Side-chain swaps in a minibinder against a bacterial DUF2283 protein

Our target was a bacterial DUF2283 domain-containing protein: MKLMYDKDEDILTIELSPEAPIDHAEQSGSVIVHLSPKGEPVLLEILDASEFLSSVREVVLRGEKGLAVA

Our starting binder had 92 residues: SLRLYRNNTIELTKNLKLLKEKQKSGPKAALIKAVVKFADNLVSLYEIQIAEEEAIEEEGASEEVVEEVEEKEEAAFILDAIFMMLYLKVMN

Predicted complex (target, then binder):
């Protein structure tokens, strides 16, 4: 699983299944899911990733481990 | 540490079950599938890291191997936080 950040576009990309081909995409808010012909998730693009990463950084700086959301 | 990975694996497995129950259809179905796949990858990563730490406890390790394990623990903490943020997007 590989994470890549594009600073110019402000997009965080997460490779979920790099071996599979991408056929189509579906967007949910600021997240684009790229899917294989079989409908399996291949890759995520998180738009406005600086805002997303700021929230992640806040969780990390608080030192919380494995916080589960009920 | 081993307790961190085991606790995180338990919580991921619980959250995976909840996500799979919501995965059936709807406007977020693709996002839910993606978060499930991310969590599956993360559980697999934790299982590898548990095995590495168990080997270190039994055999010992060089300073370079210990540093590498510590870096992987920091990365795992960040990945867990990313999962939590994605999970919130799905559940909200």
């Amino acid at each position: 699983m590989k994470l890549m950040y594009d600073k110019d576009e402000d997009i965080l990309t997460i490779e979920l299944s790099p071996e599979a081909p991408i056929d189509h995409a579906e967007q949910s808010g600021s997240v684009i899911v790229h899917l294989s012909p079989k409908g399996e998730p291949v890759l995520l693009e998180i738009l406005d990733a600086s805002e997303f990463l700021s929230s992640v950084r806040e969780v990390v700086l608080r030192g919380e481990k494995g916080l589960a959301v009920a | 540490s081993l307790r961190l990975y085991r606790n995180n694996t338990i919580e991921l497995t619980k959250n995976l079950k909840l996500l799979k129950e919501k995965q059936k259809s709807g406007p977020k179905a693709a996002l839910i599938k993606a978060v499930v796949k991310f969590a599956d990858n993360l559980v697999s990563l934790y299982e590898i890291q548990i095995a590495e730490e168990e080997a270190i406890e039994e055999e010992g390790a060089s300073e370079e191997v210990v540093e590498e394990v510590e870096e992987k623990e920091e990365a795992a903490f960040i990945l867990d936080a990313i999962f939590m943020m994605l999970y919130l997007k799905v559940m909200n």

The site was largely hydrophobic. Binder helix 2 lay across target strand and loop residues, including M1, L16, V33 and P41, while helix 3 met the target's helical F52, V56 and V59. All the structures and outcomes I describe were computed rather than measured. Each design was built from, and compared with, the best so far, which I call the reference.

1. We began with A to I at position 30 and Y to W at position 87. The alanine had touched target E26 and V33, and the tyrosine target V69. This variant showed essentially unchanged predicted binding, and the start remained the reference. The isoleucine also reached target L35, while the tryptophan found no lasting partner, so a gain may have offset a loss.

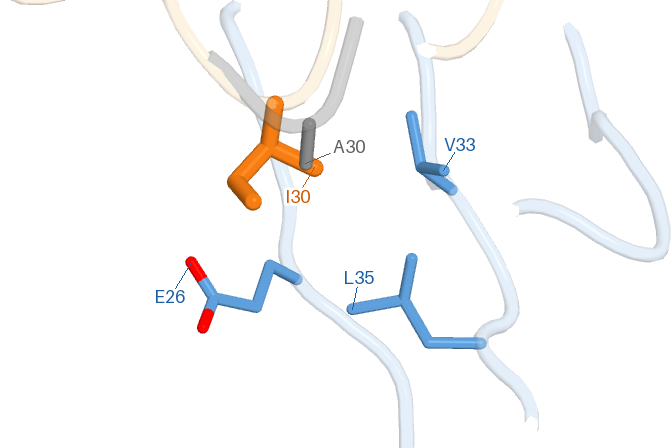
A to I at position 30 near target E26, V33 and L35, with the old side chain gray, the new one orange and target residues blue. The close-ups each come from a single predicted structure, whose polar contacts are dashed; a bond that most other predictions lack is treated as absent in the text.

2. Next came A to E at position 34, which had rested against target V33 and L44, and F to I at position 77, which had met target V60, G63 and E64. Bearing these swaps, the binder was predicted to bind far less strongly. It could not be placed reliably on the target. I suspect the cost of burying a charge among hydrophobic side chains, though neither swap was tried alone.

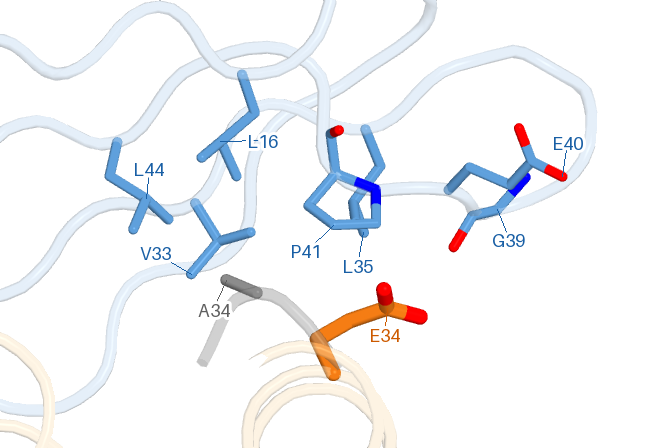
A to E at position 34 near target V33, P41 and L44.

3. This design combined F to W at position 38 with N to V at position 41. The phenylalanine had contacted target M1, I14 and L16; the asparagine had touched M1 and hydrogen-bonded to the L16 backbone. With both swaps, predicted engagement was preserved, and the reference stood. The tryptophan added target L3, while valine, lacking a polar side chain, gave up the hydrogen bond. The binder also shifted, trading contacts elsewhere, perhaps evenly.

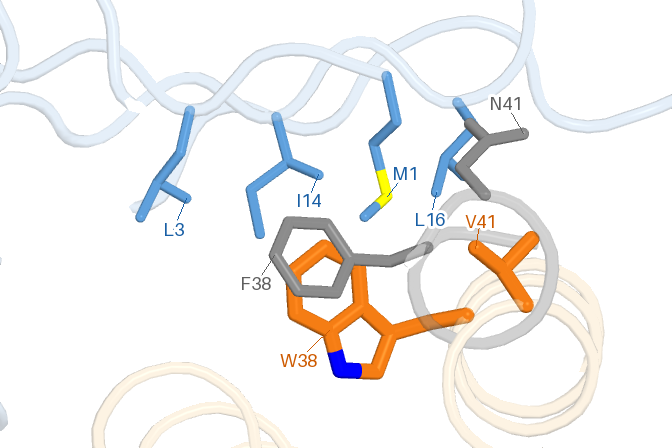
F to W at position 38 and N to V at position 41 near target M1, L3, I14 and L16.

4. On helix 3 came I to M at position 82 and M to I at position 85. Both original residues had leaned on target F52 and V56, the methionine also on S55. The pair left modelled binding about the same and was set aside. Binder M82 gained target L3 while I85 lost target V56, suggesting that hydrophobic packing was merely redistributed.

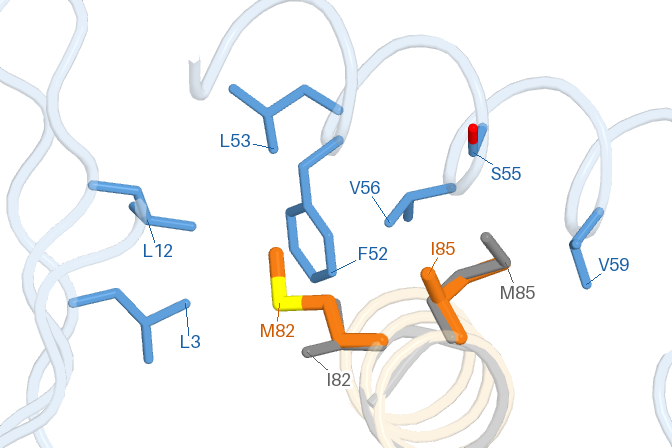
I to M at position 82 and M to I at position 85 near target L3, F52 and V56.

5. F to Y at position 77 added a hydroxyl to the ring that had lain against target V60, G63 and E64. If I had to sum up the prediction in a word, it'd be better, and by a wide margin. This became the reference. Yet the tyrosine held no consistent target contact in this model, so the contacts did not explain the gain.

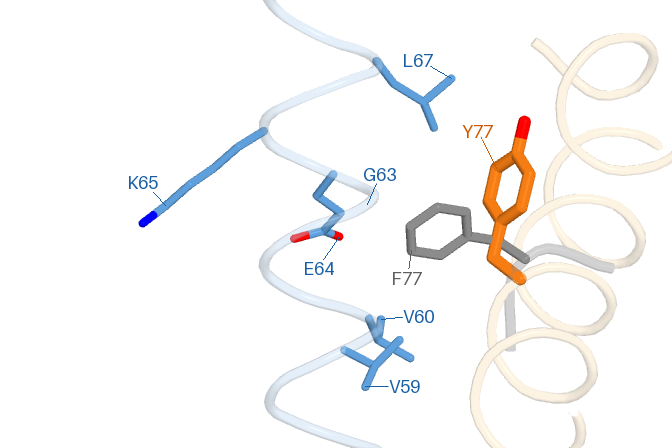
F to Y at position 77 near target V60, G63 and E64.

6. Y to P at position 5 and E to A at position 74 changed residues with no regular target contact. Introducing them lowered predicted binding, and both were dropped. Neither new residue engaged the target either. Proline may have disturbed helix 1, though its effect was not isolated.

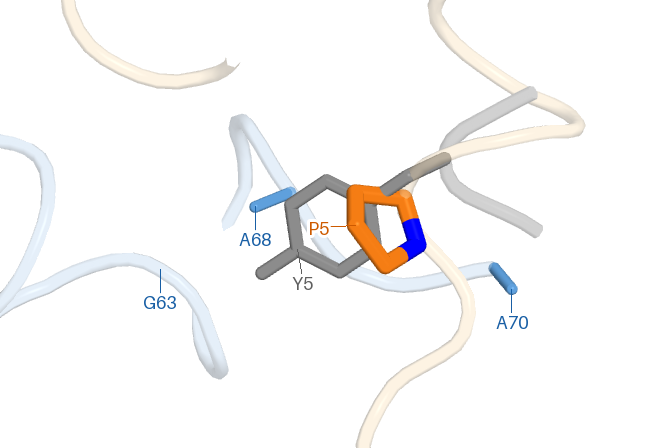
Y to P at position 5, shown with target G63, A68 and A70.

7. N to D at position 41 altered the partner of target M1 and L16, and S replaced M at position 85, which by then spanned target F52, S55, V56 and V59. The variant showed about the same computed binding and was not kept. The aspartate only grazed its partners, and the serine retained just F52. Apparently the lost contacts were dispensable.

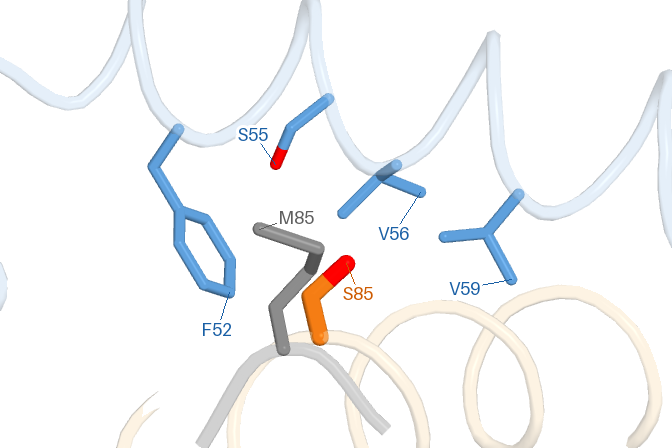
M to S at position 85 near target F52, S55, V56 and V59.

8. Then came Y to F at position 5, outside the interface, and I to P at position 82, which had sat against target F52 and V56. Bearing these swaps, the binder was expected to bind far less strongly. No dependable complex emerged. Proline lacks the backbone hydrogen a helix needs, so a disrupted helix 3 seemed the likelier cause.

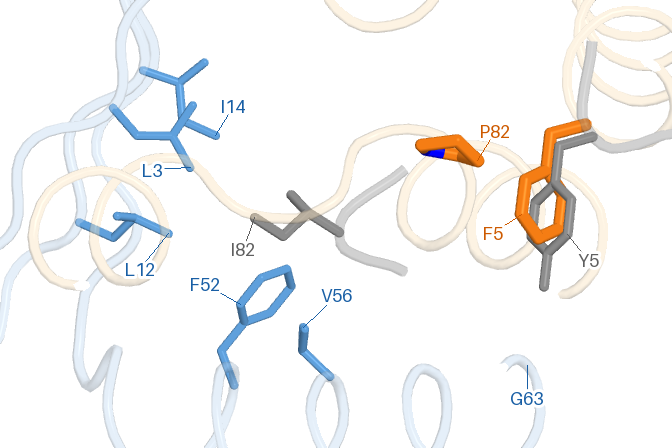
I to P at position 82 and Y to F at position 5, overlaid on the earlier pose with target L3, F52, V56 and G63.

9. This design paired F to M at position 38, which had touched target M1, I14 and L16, with L to D at position 45, which had no stable partner. When the binder took these on, its predicted engagement was enhanced, giving a new reference. The methionine kept the ring's partners, and the aspartate hydrogen-bonded to the backbone of target M1. That polar anchor, a more flexible fit at position 38, or both may have helped.

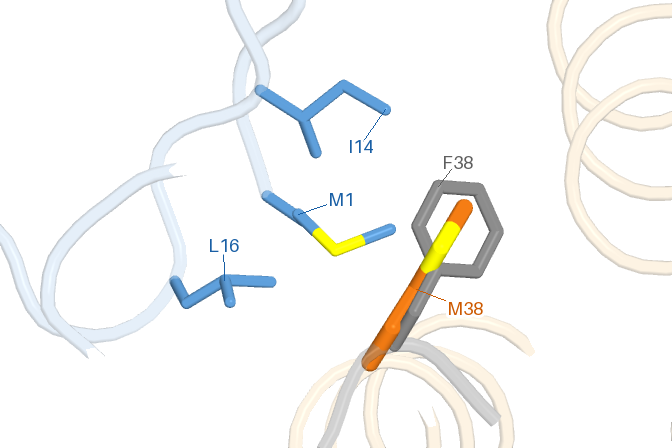
F to M at position 38 near target M1, I14 and L16.

10. A to I at position 30, beside target E26 and V33, returned with N to Y at position 41, beside target M1 and L16. Together they weakened predicted binding. The isoleucine again reached target L35, but binder positions 41 and 45 lost their hydrogen bonds to the target backbone. Since earlier designs had tolerated I30, V41 and D41, I suspect the tyrosine's bulk.

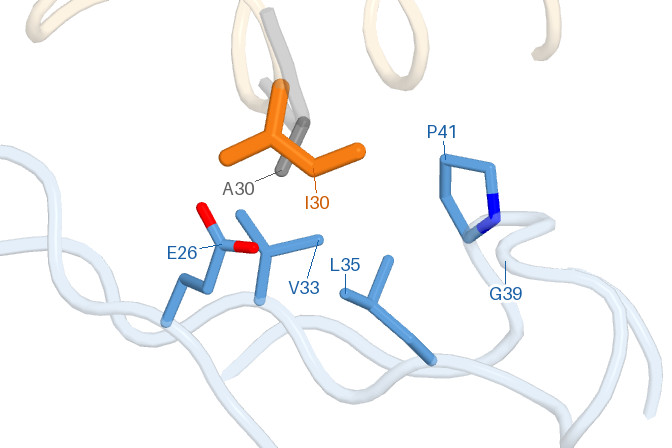
A to I at position 30 near target E26, V33 and L35.

11. Y to F at position 77 reversed an earlier swap; in the current reference, the tyrosine touched target V60 and hydrogen-bonded to its backbone. In a word, the prediction was neutral, and tyrosine stayed. The phenylalanine met target V60 and K65. The hydroxyl seemed unnecessary in this background, despite its earlier benefit.

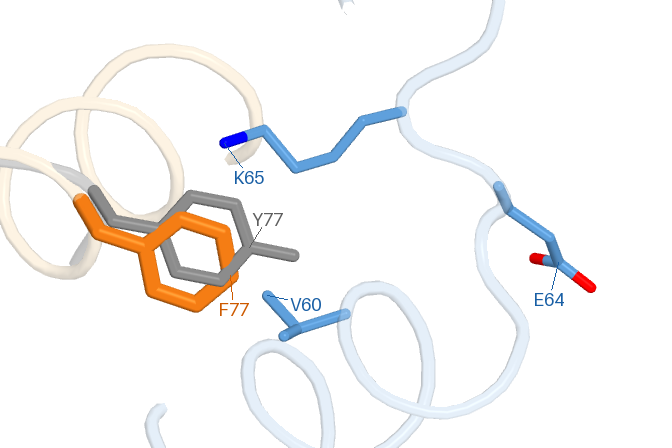
Y to F at position 77 near target V60, E64 and K65.

12. K to L at position 89 replaced a lysine resting on target V31. Introducing it left predicted binding intact, and the reference held. The shorter leucine only brushed V31, which suggested that this contact contributed little.

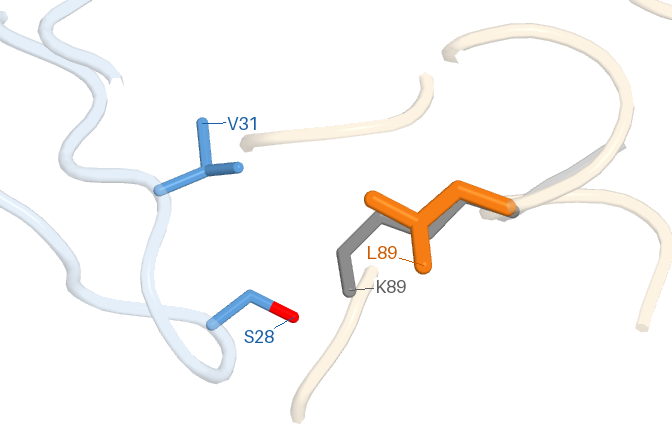
K to L at position 89 near target S28 and V31.

13. Q to V at position 49, which had no lasting target contact, accompanied Y to F at position 77, the partner of target V60. The variant showed improved predicted binding and became the reference. The valine just skimmed target V69, the phenylalanine had no settled partner, and binder L79 regained target M1. Because the swap at 77 alone had been neutral, valine probably made the difference, though its faint contact hardly explained why.

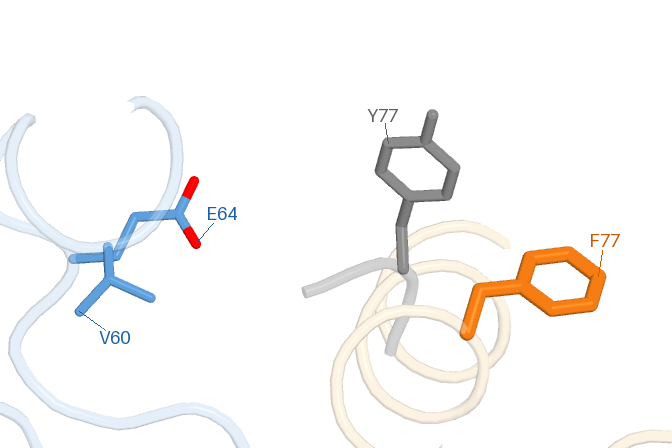
Y to F at position 77 near target V60 and E64.

14. Next were A to T at position 34, nestled among target V33, P41 and L44, and L to Y at position 42, lightly touching target M1. Bearing both, the binder bound far less strongly in the prediction. It shifted, the threonine lost target V33, and binder L31 lost target V31 and V33. Crowding at position 34 was plausible, but either swap could have been responsible.

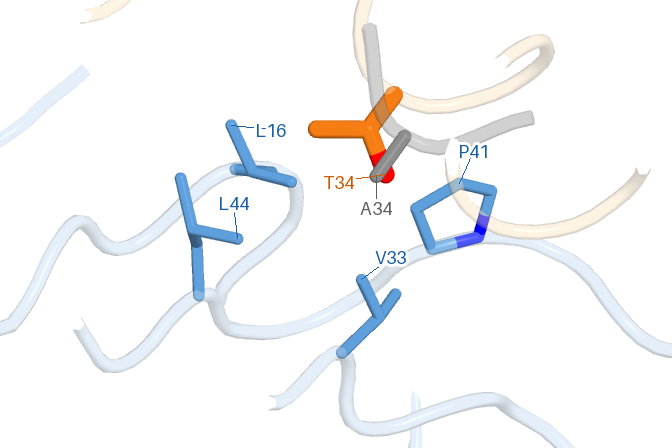
A to T at position 34 near target V33, P41 and L44.

15. L to Y at position 42, at the fringe of target M1, then came alone. With this swap, modelled engagement was severely impaired, so the previous loss need not have come from threonine. The tyrosine still scarcely met M1, while binder I82 traded target L12 and L53 for V56. Perhaps the larger ring upset the packing between the binder's helices.

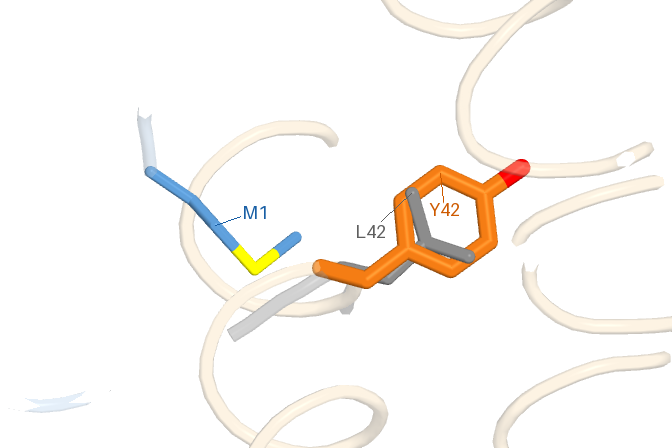
L to Y at position 42 near target M1, with the old binder overlaid on the new pose.

16. L to Y at position 31 came with K to H at position 33. The leucine had covered target S28, V31 and V33; the lysine had touched target P41 and hydrogen-bonded to the G39 backbone. The swaps weakened predicted binding and were dropped. The tyrosine lost V33, and the histidine met target E40 and P41 without that bond. Either ring may have fitted less well than the side chain it replaced.

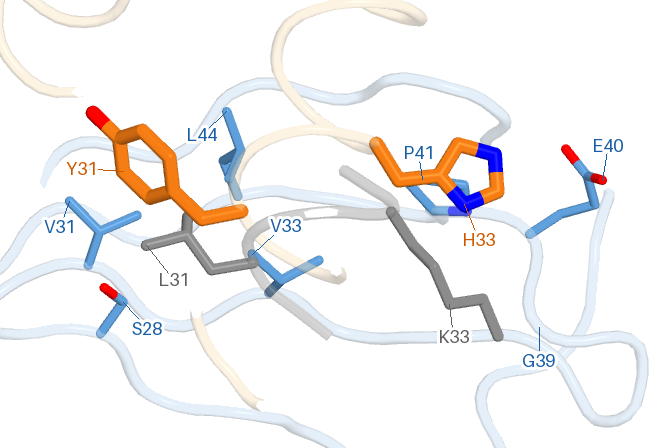
L to Y at position 31 and K to H at position 33 near target V31, V33, G39 and P41.

The best overall was design 13, predicted to bind far better than the start. It carried F to M at position 38, L to D at position 45 and Q to V at position 49, with position 77 back at F: SLRLYRNNTIELTKNLKLLKEKQKSGPKAALIKAVVKMADNLVSDYEIVIAEEEAIEEEGASEEVVEEVEEKEEAAFILDAIFMMLYLKVMN

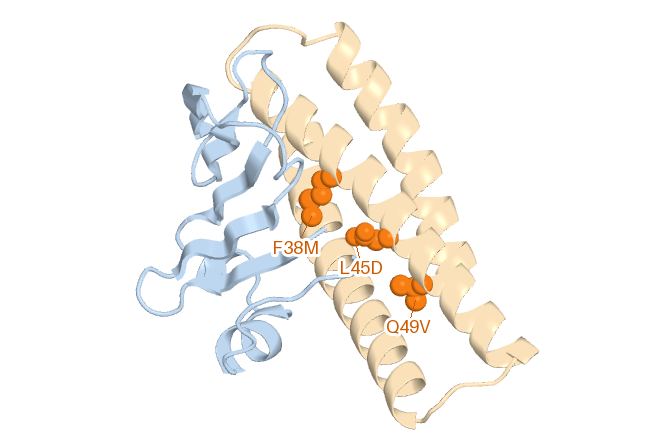
The final complex, with the target pale blue, the binder pale orange and side chains differing from the start as orange spheres.

So what did this target want? The predictions favored a hydrophobic face edged with hydrogen bonds to the target backbone. On binder helix 2, L31 and a small A34 covered the patch around target V33, and M38 met target M1, I14 and L16. Polar binder residues K33, N41 and D45 bonded to target G39, L16 and M1 respectively, although N41 was replaceable. On helix 3, hydrophobic I78, L79, I82, M85 and L86 covered the surface around target M1, L3, F52, L53 and V56, with some latitude at 82 and 85.

The predictions also favored valine over glutamine at binder position 49, and accepted either F or Y at 77 once M38 and D45 were present. They argued most clearly against tyrosine at 42. Less certainly, since these came in pairs, they disfavored a charge at 34, rings at 31, 33 or 41, and proline within the helices.